Side-chain edits in a nanobody against a mycobacterial DUF4873 protein

The site on this DUF4873 domain-containing protein from Mycobacteriaceae asks a binder to satisfy opposite charges while covering nonpolar surface. Its strands expose Pro23 and Tyr46 alongside basic Arg25 and Arg27, while a neighbouring loop presents backbone groups, Pro49 and the acids Asp50 and Glu51. All structures and binding changes described here are computed, not measured.

Target sequence: MTVDETGVFDGAAELDVAGVRCPVRVRLAGHLNPIDGRYHWQGLAYGTPDELQVGKTAQLWIGNRSAAVRLVEMIPSGQLMLSGVGTPPYDLSYGEASSTEPRDPGHGQR

Starting nanobody: QVQLVESGGGLVQAEGSLRLSCLVSGDTIEDGLMGWYRQAPGKQREFVARIAFDGTTNYADSVRGRFTISKDNSKKTLYLQMGSLQPEDTAVYYCRLNSYGRYWGQGTQVTVSS

Modelled complex:
Amino acid sequence: MTVDETGVFDGAAELDVAGVRCPVRVRLAGHLNPIDGRYHWQGLAYGTPDELQVGKTAQLWIGNRSAAVRLVEMIPSGQLMLSGVGTPPYDLSYGEASSTEPRDPGHGQR
Amino acid sequence: QVQLVESGGGLVQAEGSLRLSCLVSGDTIEDGLMGWYRQAPGKQREFVARIAFDGTTNYADSVRGRFTISKDNSKKTLYLQMGSLQPEDTAVYYCRLNSYGRYWGQGTQVTVSS
Repeated sequence: MTVDETGVFDGAAELDVAGVRCPVRVRLAGHLNPIDGRYHWQGLAYGTPDELQVGKTAQLWIGNRSAAVRLVEMIPSGQLMLSGVGTPPYDLSYGEASSTEPRDPGHGQR
Repeated sequence: QVQLVESGGGLVQAEGSLRLSCLVSGDTIEDGLMGWYRQAPGKQREFVARIAFDGTTNYADSVRGRFTISKDNSKKTLYLQMGSLQPEDTAVYYCRLNSYGRYWGQGTQVTVSS
């Protein structure tokens, strides 16, 4: 999974919550916050275990990169909202490469 | 609508084996976390096993080594192979899907006689 042309990462990840590894899928995006000069990123996780507790922190792994993340909220549909500050665990440069690929209009459109 | 339908329950003698199935309609199971839970009379529903989208599995300590969870994405079906069954495994077994939403099946009864 790669970042699309708008900088959205959609792909496989792993949440490590207090040493418990949870394979998940995430859809993440972010921006450079001009007030604090740091990158802020957020999004949704799918396929999370029922025992995860909002308000906890975790380590989010994408490949060999990781970053701290907060488990912000379980939204009504059942997806888990995540947020992080600083360098995300995904590669922001993928957005430029994805703009040159053929598009699949049915792909990832949930 | 997403539906989860369990099957394969029944009466079996202690030390016997049983295979449960859970057919999912209305959603793909490829991106989801699927699992089995069980509830014995008078007890809270408890975790049995789960399998993540990438095939990673987890088991409750009480069933590790005796039960095997698996799935077939093309058939939209989750399985639980239960071996070395004991009377304390008697329960209603529920299929669980956590994908873009969170869903339960209606359950299938497993009864292990001594």

Numbering is sequential along each chain and follows no antibody scheme. Each candidate is compared with the template, the best design so far.

The R50I/N98S substitutions are predicted to reduce affinity sharply. In the template, binder Arg50 pairs with target Glu51, and binder Asn98 hydrogen-bonds to target Asp50 and the Thr48 backbone. Isoleucine has no charge and serine less reach, so both links are at risk, but the candidate cannot be placed reliably enough to tell.

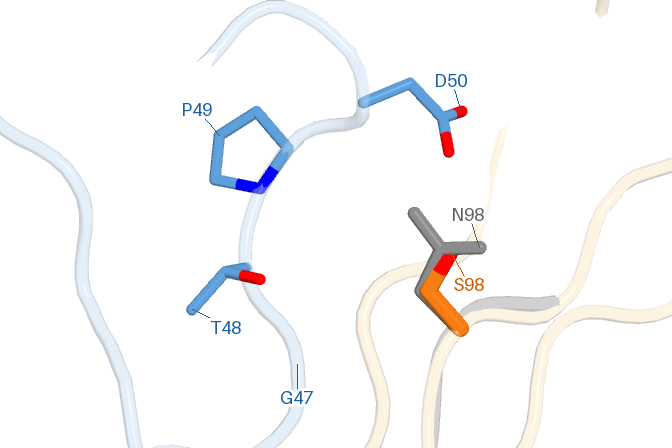
N98S on the template's pose, near target Gly47 to Asp50; in close-ups, old side chains are gray, new ones orange and target residues blue. Each close-up shows one of several predicted models, with close polar atoms joined by dashes; the text follows the consensus of the predictions, so the two can differ.

Were the binder to take on Y100W/R102Q, the expected result would be a large loss of binding. Binder Tyr100 lies against target Tyr46, while binder Arg102 bonds to target Thr48, Gly78 and Asp50. Glutamine cannot keep the salt bridge to Asp50, but without a dependable pose neither edit can be singled out.

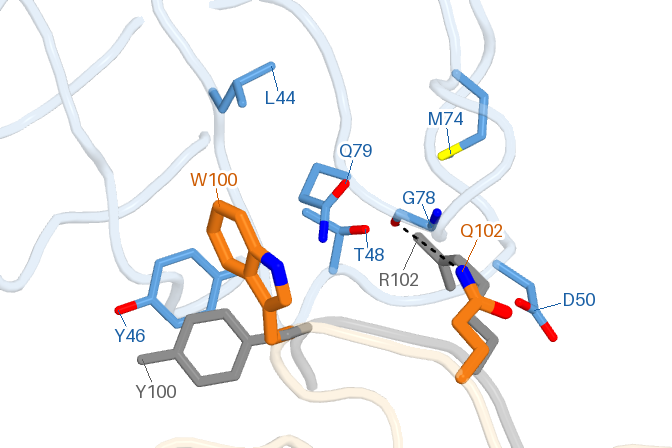
Y100W/R102Q with target Tyr46, Thr48, Asp50 and Gln79.

For D31H/Y100F, the predicted outcome is essentially unchanged affinity. Binder Phe100 retains the contact with target Tyr46 and the backbone hydrogen bond to Gln79, suggesting that the tyrosine hydroxyl is dispensable. Binder His31 only grazes target Arg25, where aspartate formed a salt bridge, apparently at little net cost. The template stands.

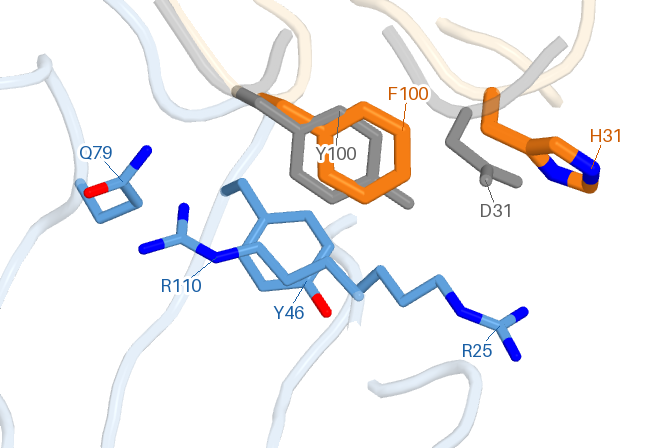
D31H/Y100F with target Arg25, Tyr46 and Gln79.

The D31W/L33R substitutions greatly reduce computed affinity. Binder Trp31 trades the salt bridge for packing against target Gly11, Ala12 and Arg25. Binder Arg33 still meets target Gly47 and Pro49, but brings charge to a spot that leucine covered with hydrocarbon. Binder Tyr37 also loses its hydrogen bond to target Asp50, and either edit could be responsible.

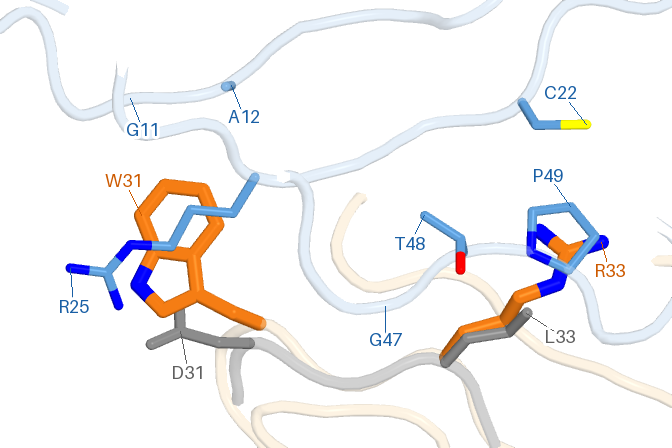
D31W/L33R with target Ala12, Arg25, Gly47 and Pro49.

With T56S/S99P, the binder would be expected to lose much of its binding, and no credible pose emerges. Binder Thr56 rests on target Pro23, whereas binder Ser99 only brushes target Tyr46 and Gly47. Serine at 56 removes a methyl group, and proline at 99 removes a backbone NH and constrains CDR3, either of which might matter.

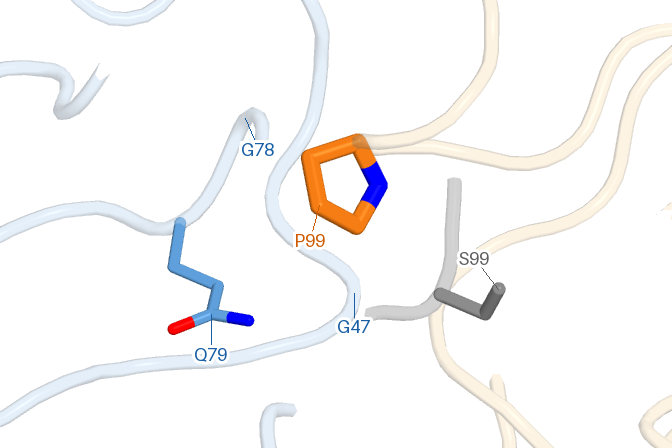
S99P on the template's pose, near target Gly47, Gly78 and Gln79.

For G32A/D54N, the prediction is a gain of affinity, and this candidate becomes the template. Binder residue 32 makes no lasting target contact before or after, and Asn54 lies on target Pro23 as aspartate did. Elsewhere, binder Ser99 gains a backbone hydrogen bond with target Gly47, and binder Tyr100 settles against target Gln79. Alanine may stiffen CDR1 and asparagine may ease repulsion from target Glu14, but their effects are not separated.

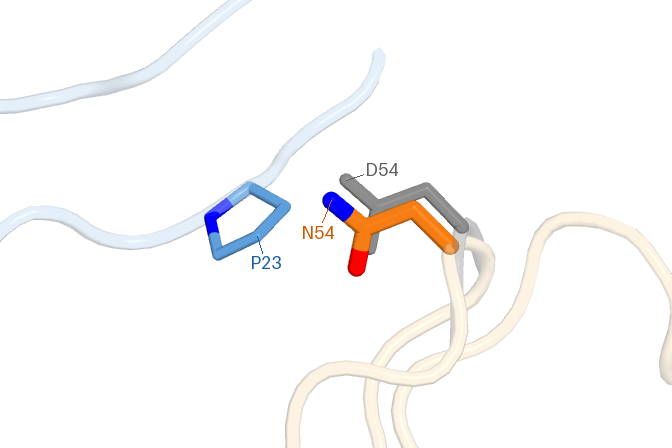
D54N beside target Pro23.

The N58K/Y100I substitutions are predicted to be roughly neutral and are not kept. Binder Lys58 just reaches target Glu51, where asparagine had no steady contact. Binder Ile100 still covers target Tyr46 and Gln79, though the backbone hydrogen bond is gone, so an aromatic ring appears optional here.

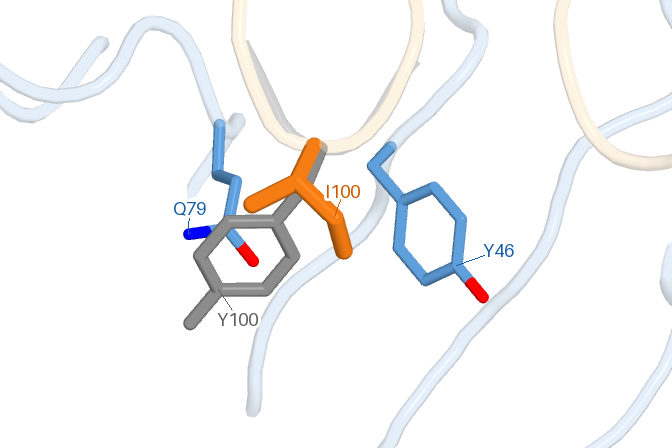
Y100I beside target Tyr46 and Gln79.

Were the binder to adopt R102K, modelled binding would improve, and the edit joins the template. Binder Lys102 preserves the salt bridge to target Asp50 and the hydrogen bonds to Thr48, while giving up the Met74 contact and the bond to the Gly78 backbone. A compact cation may fit this pocket better, although the contacts alone do not explain the gain.

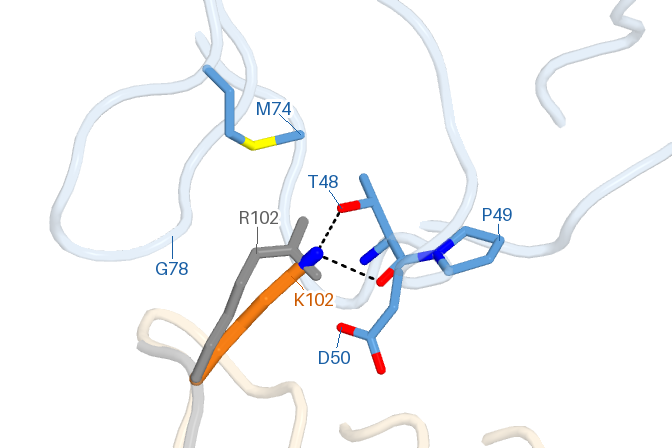
R102K among target Thr48, Asp50, Met74 and Gly78.

For D31W/L33A, the predicted outcome is a large loss of affinity. Binder Trp31 adds target Ala12 to the existing Arg25 contact, but binder Ala33 touches only target Gly47 and no longer reaches Pro49. Uncovering the proline is a plausible cost, though the tryptophan may contribute.

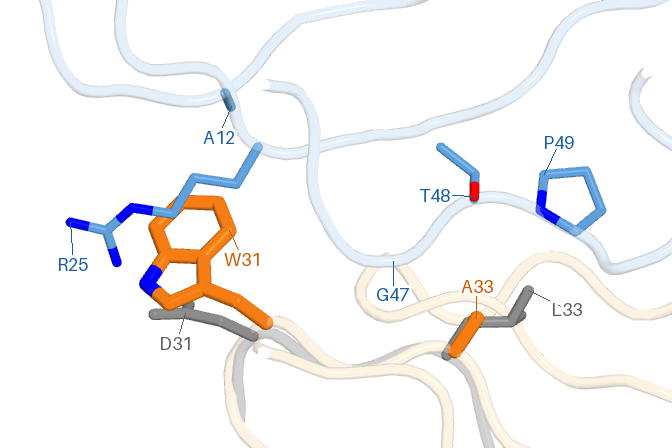
D31W/L33A with target Ala12, Arg25, Gly47 and Pro49.

The N54Y substitution reduces predicted affinity. Tyrosine meets target Pro23 just as asparagine does, but binder Phe53 loses target Ala12 and Val24, and binder Asp31 loses target Arg25. The larger ring seems to dislodge its neighbours from the strands.

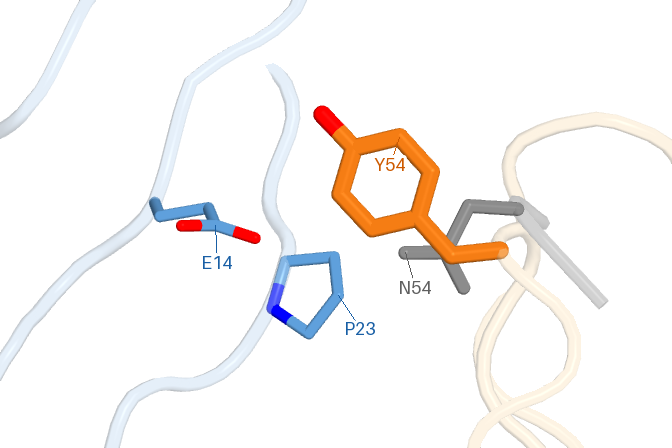
N54Y near target Glu14 and Pro23.

If the binder carried R96F, computed binding would fall steeply, with no trustworthy pose remaining. Binder Arg96 forms a salt bridge to target Asp50, which phenylalanine cannot replace. This single edit suggests that the acid needs its partner at 96 even with binder Lys102 present.

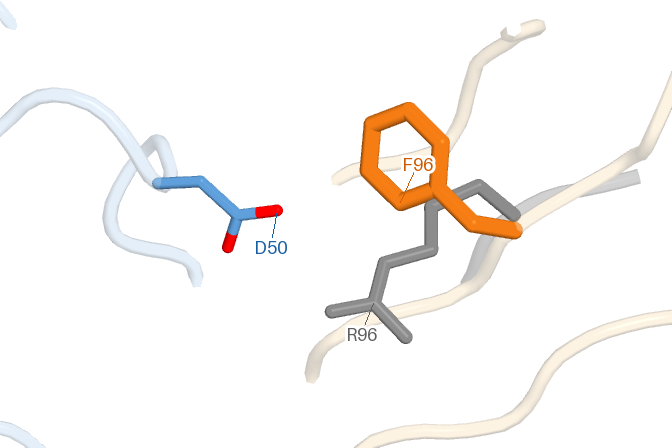
R96F beside target Asp50.

For R50I alone, the prediction is a loss of affinity. The salt bridge from binder Arg50 to target Glu51 disappears, and isoleucine finds no stable contact in exchange. The penalty is milder than for R50I/N98S, hinting that Asn98 also matters, although the templates differ.

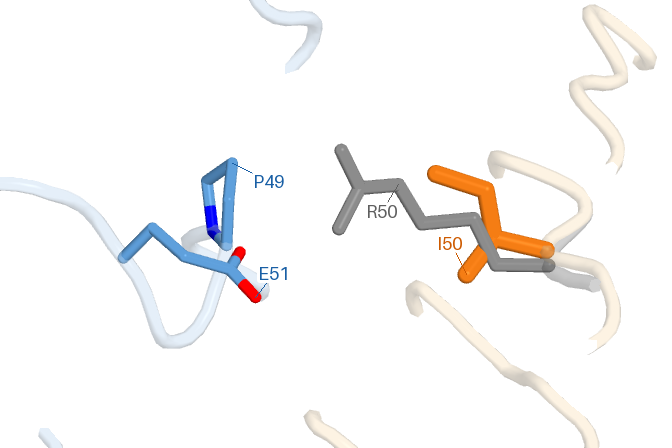
R50I near target Pro49 and Glu51.

The L33V substitution is predicted to reduce affinity severely. Binder Val33 keeps target Gly47 but falls short of Pro49, and binder Asn98 loses its contact with Gly47. Binder Arg50 now touches the proline, evidently without compensating. Together with the alanine and arginine candidates, this suggests that position 33 needs both leucine's reach and its nonpolar character.

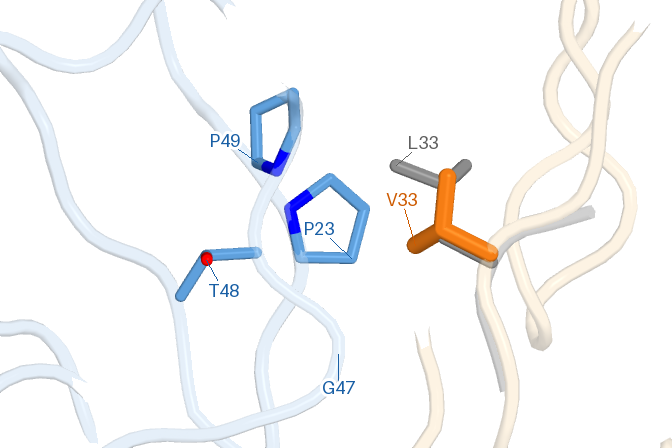
L33V near target Pro23, Gly47 and Pro49.

Were the binder to take on Y100W/G101H, the expected result would be improved binding, and both edits are carried forward. Binder Trp100 keeps tyrosine's contacts with target Tyr46 and Gln79 and extends to Arg27 and Leu44. Binder His101 hydrogen-bonds to the backbone of target Ser77, which glycine scarcely approached. Either edit may supply the gain, and tryptophan's accommodation here points to R102Q as the likelier problem in Y100W/R102Q.

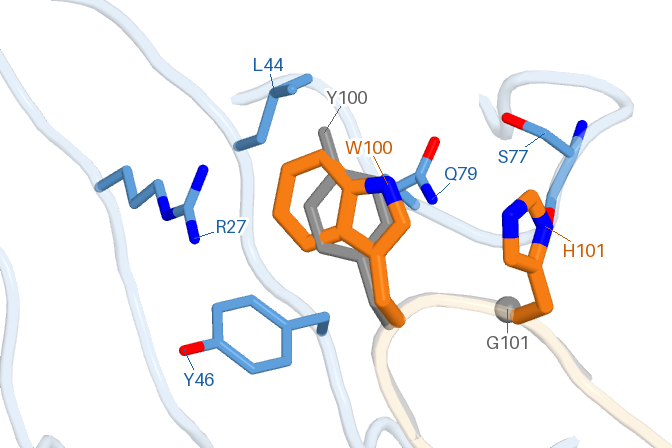
Y100W/G101H with target Arg27, Leu44, Tyr46, Ser77 and Gln79.

For N54W/H101T, the predicted outcome is a large loss of affinity. Binder Trp54 contacts only target Pro23, as asparagine did, while binder Thr101 forfeits the hydrogen bond to target Ser77. The result agrees with the cost of tyrosine at 54, but the lost bond could matter too.

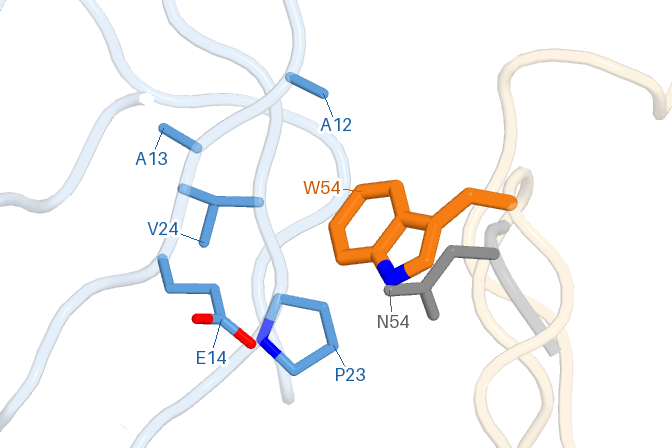
N54W near target Ala12, Glu14, Pro23 and Val24.

The W100R substitution is about neutral for predicted affinity, so the template keeps tryptophan. Binder Arg100 gives up target Arg27 and Leu44 but adds hydrogen bonds to Tyr46 and, through the backbone, Ser77. Neighbouring binder residues lose some contacts with target Gly47 and Thr48. The new polar bonds may offset these losses.

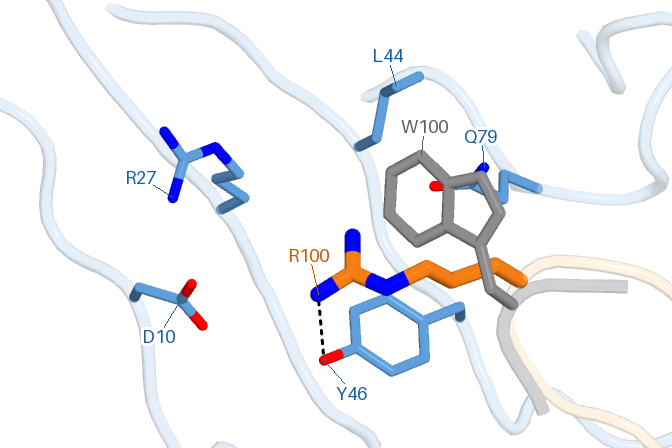
W100R near target Arg27, Leu44, Tyr46 and Gln79.

The best design carries G32A/D54N/Y100W/G101H/R102K. Its interface is modelled with confidence, and its predicted binding is far better than that of the starting nanobody.

Final nanobody: QVQLVESGGGLVQAEGSLRLSCLVSGDTIEDALMGWYRQAPGKQREFVARIAFNGTTNYADSVRGRFTISKDNSKKTLYLQMGSLQPEDTAVYYCRLNSWHKYWGQGTQVTVSS

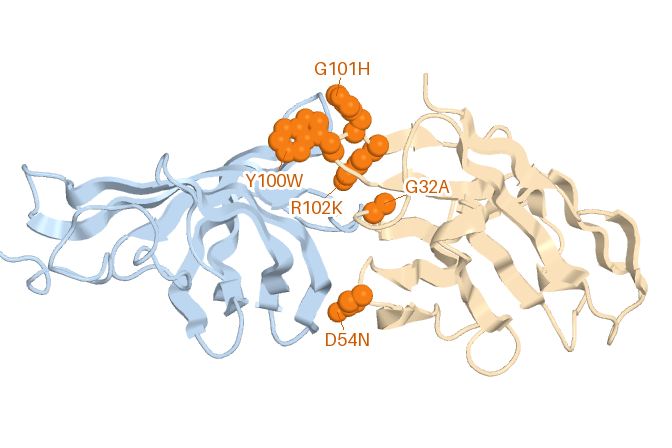
The final complex, with the target pale blue, the binder pale orange and side chains that differ from the start as orange spheres.

The predictions favor a binder that meets the target's acidic loop with positive charge: Arg96 and Lys102 for target Asp50, and Arg50 for target Glu51. Binder Tyr37 and Asn98 add hydrogen bonds to Asp50, and binder Leu33 covers target Gly47 and Pro49. On the strands, the favored arrangement has binder Phe53 across target Ala12 and Pro23 to Arg25, with a small neutral residue such as asparagine at 54. Binder position 100 accepts varied large side chains against target Tyr46, with tryptophan and a neighbouring His101 in the preferred pairing.

The predictions argue against removing those cations, shortening Leu33 or placing a bulky ring at 54. Tryptophan at 31, arginine at 33 and proline at 99 also warrant caution, though each appears only alongside another edit.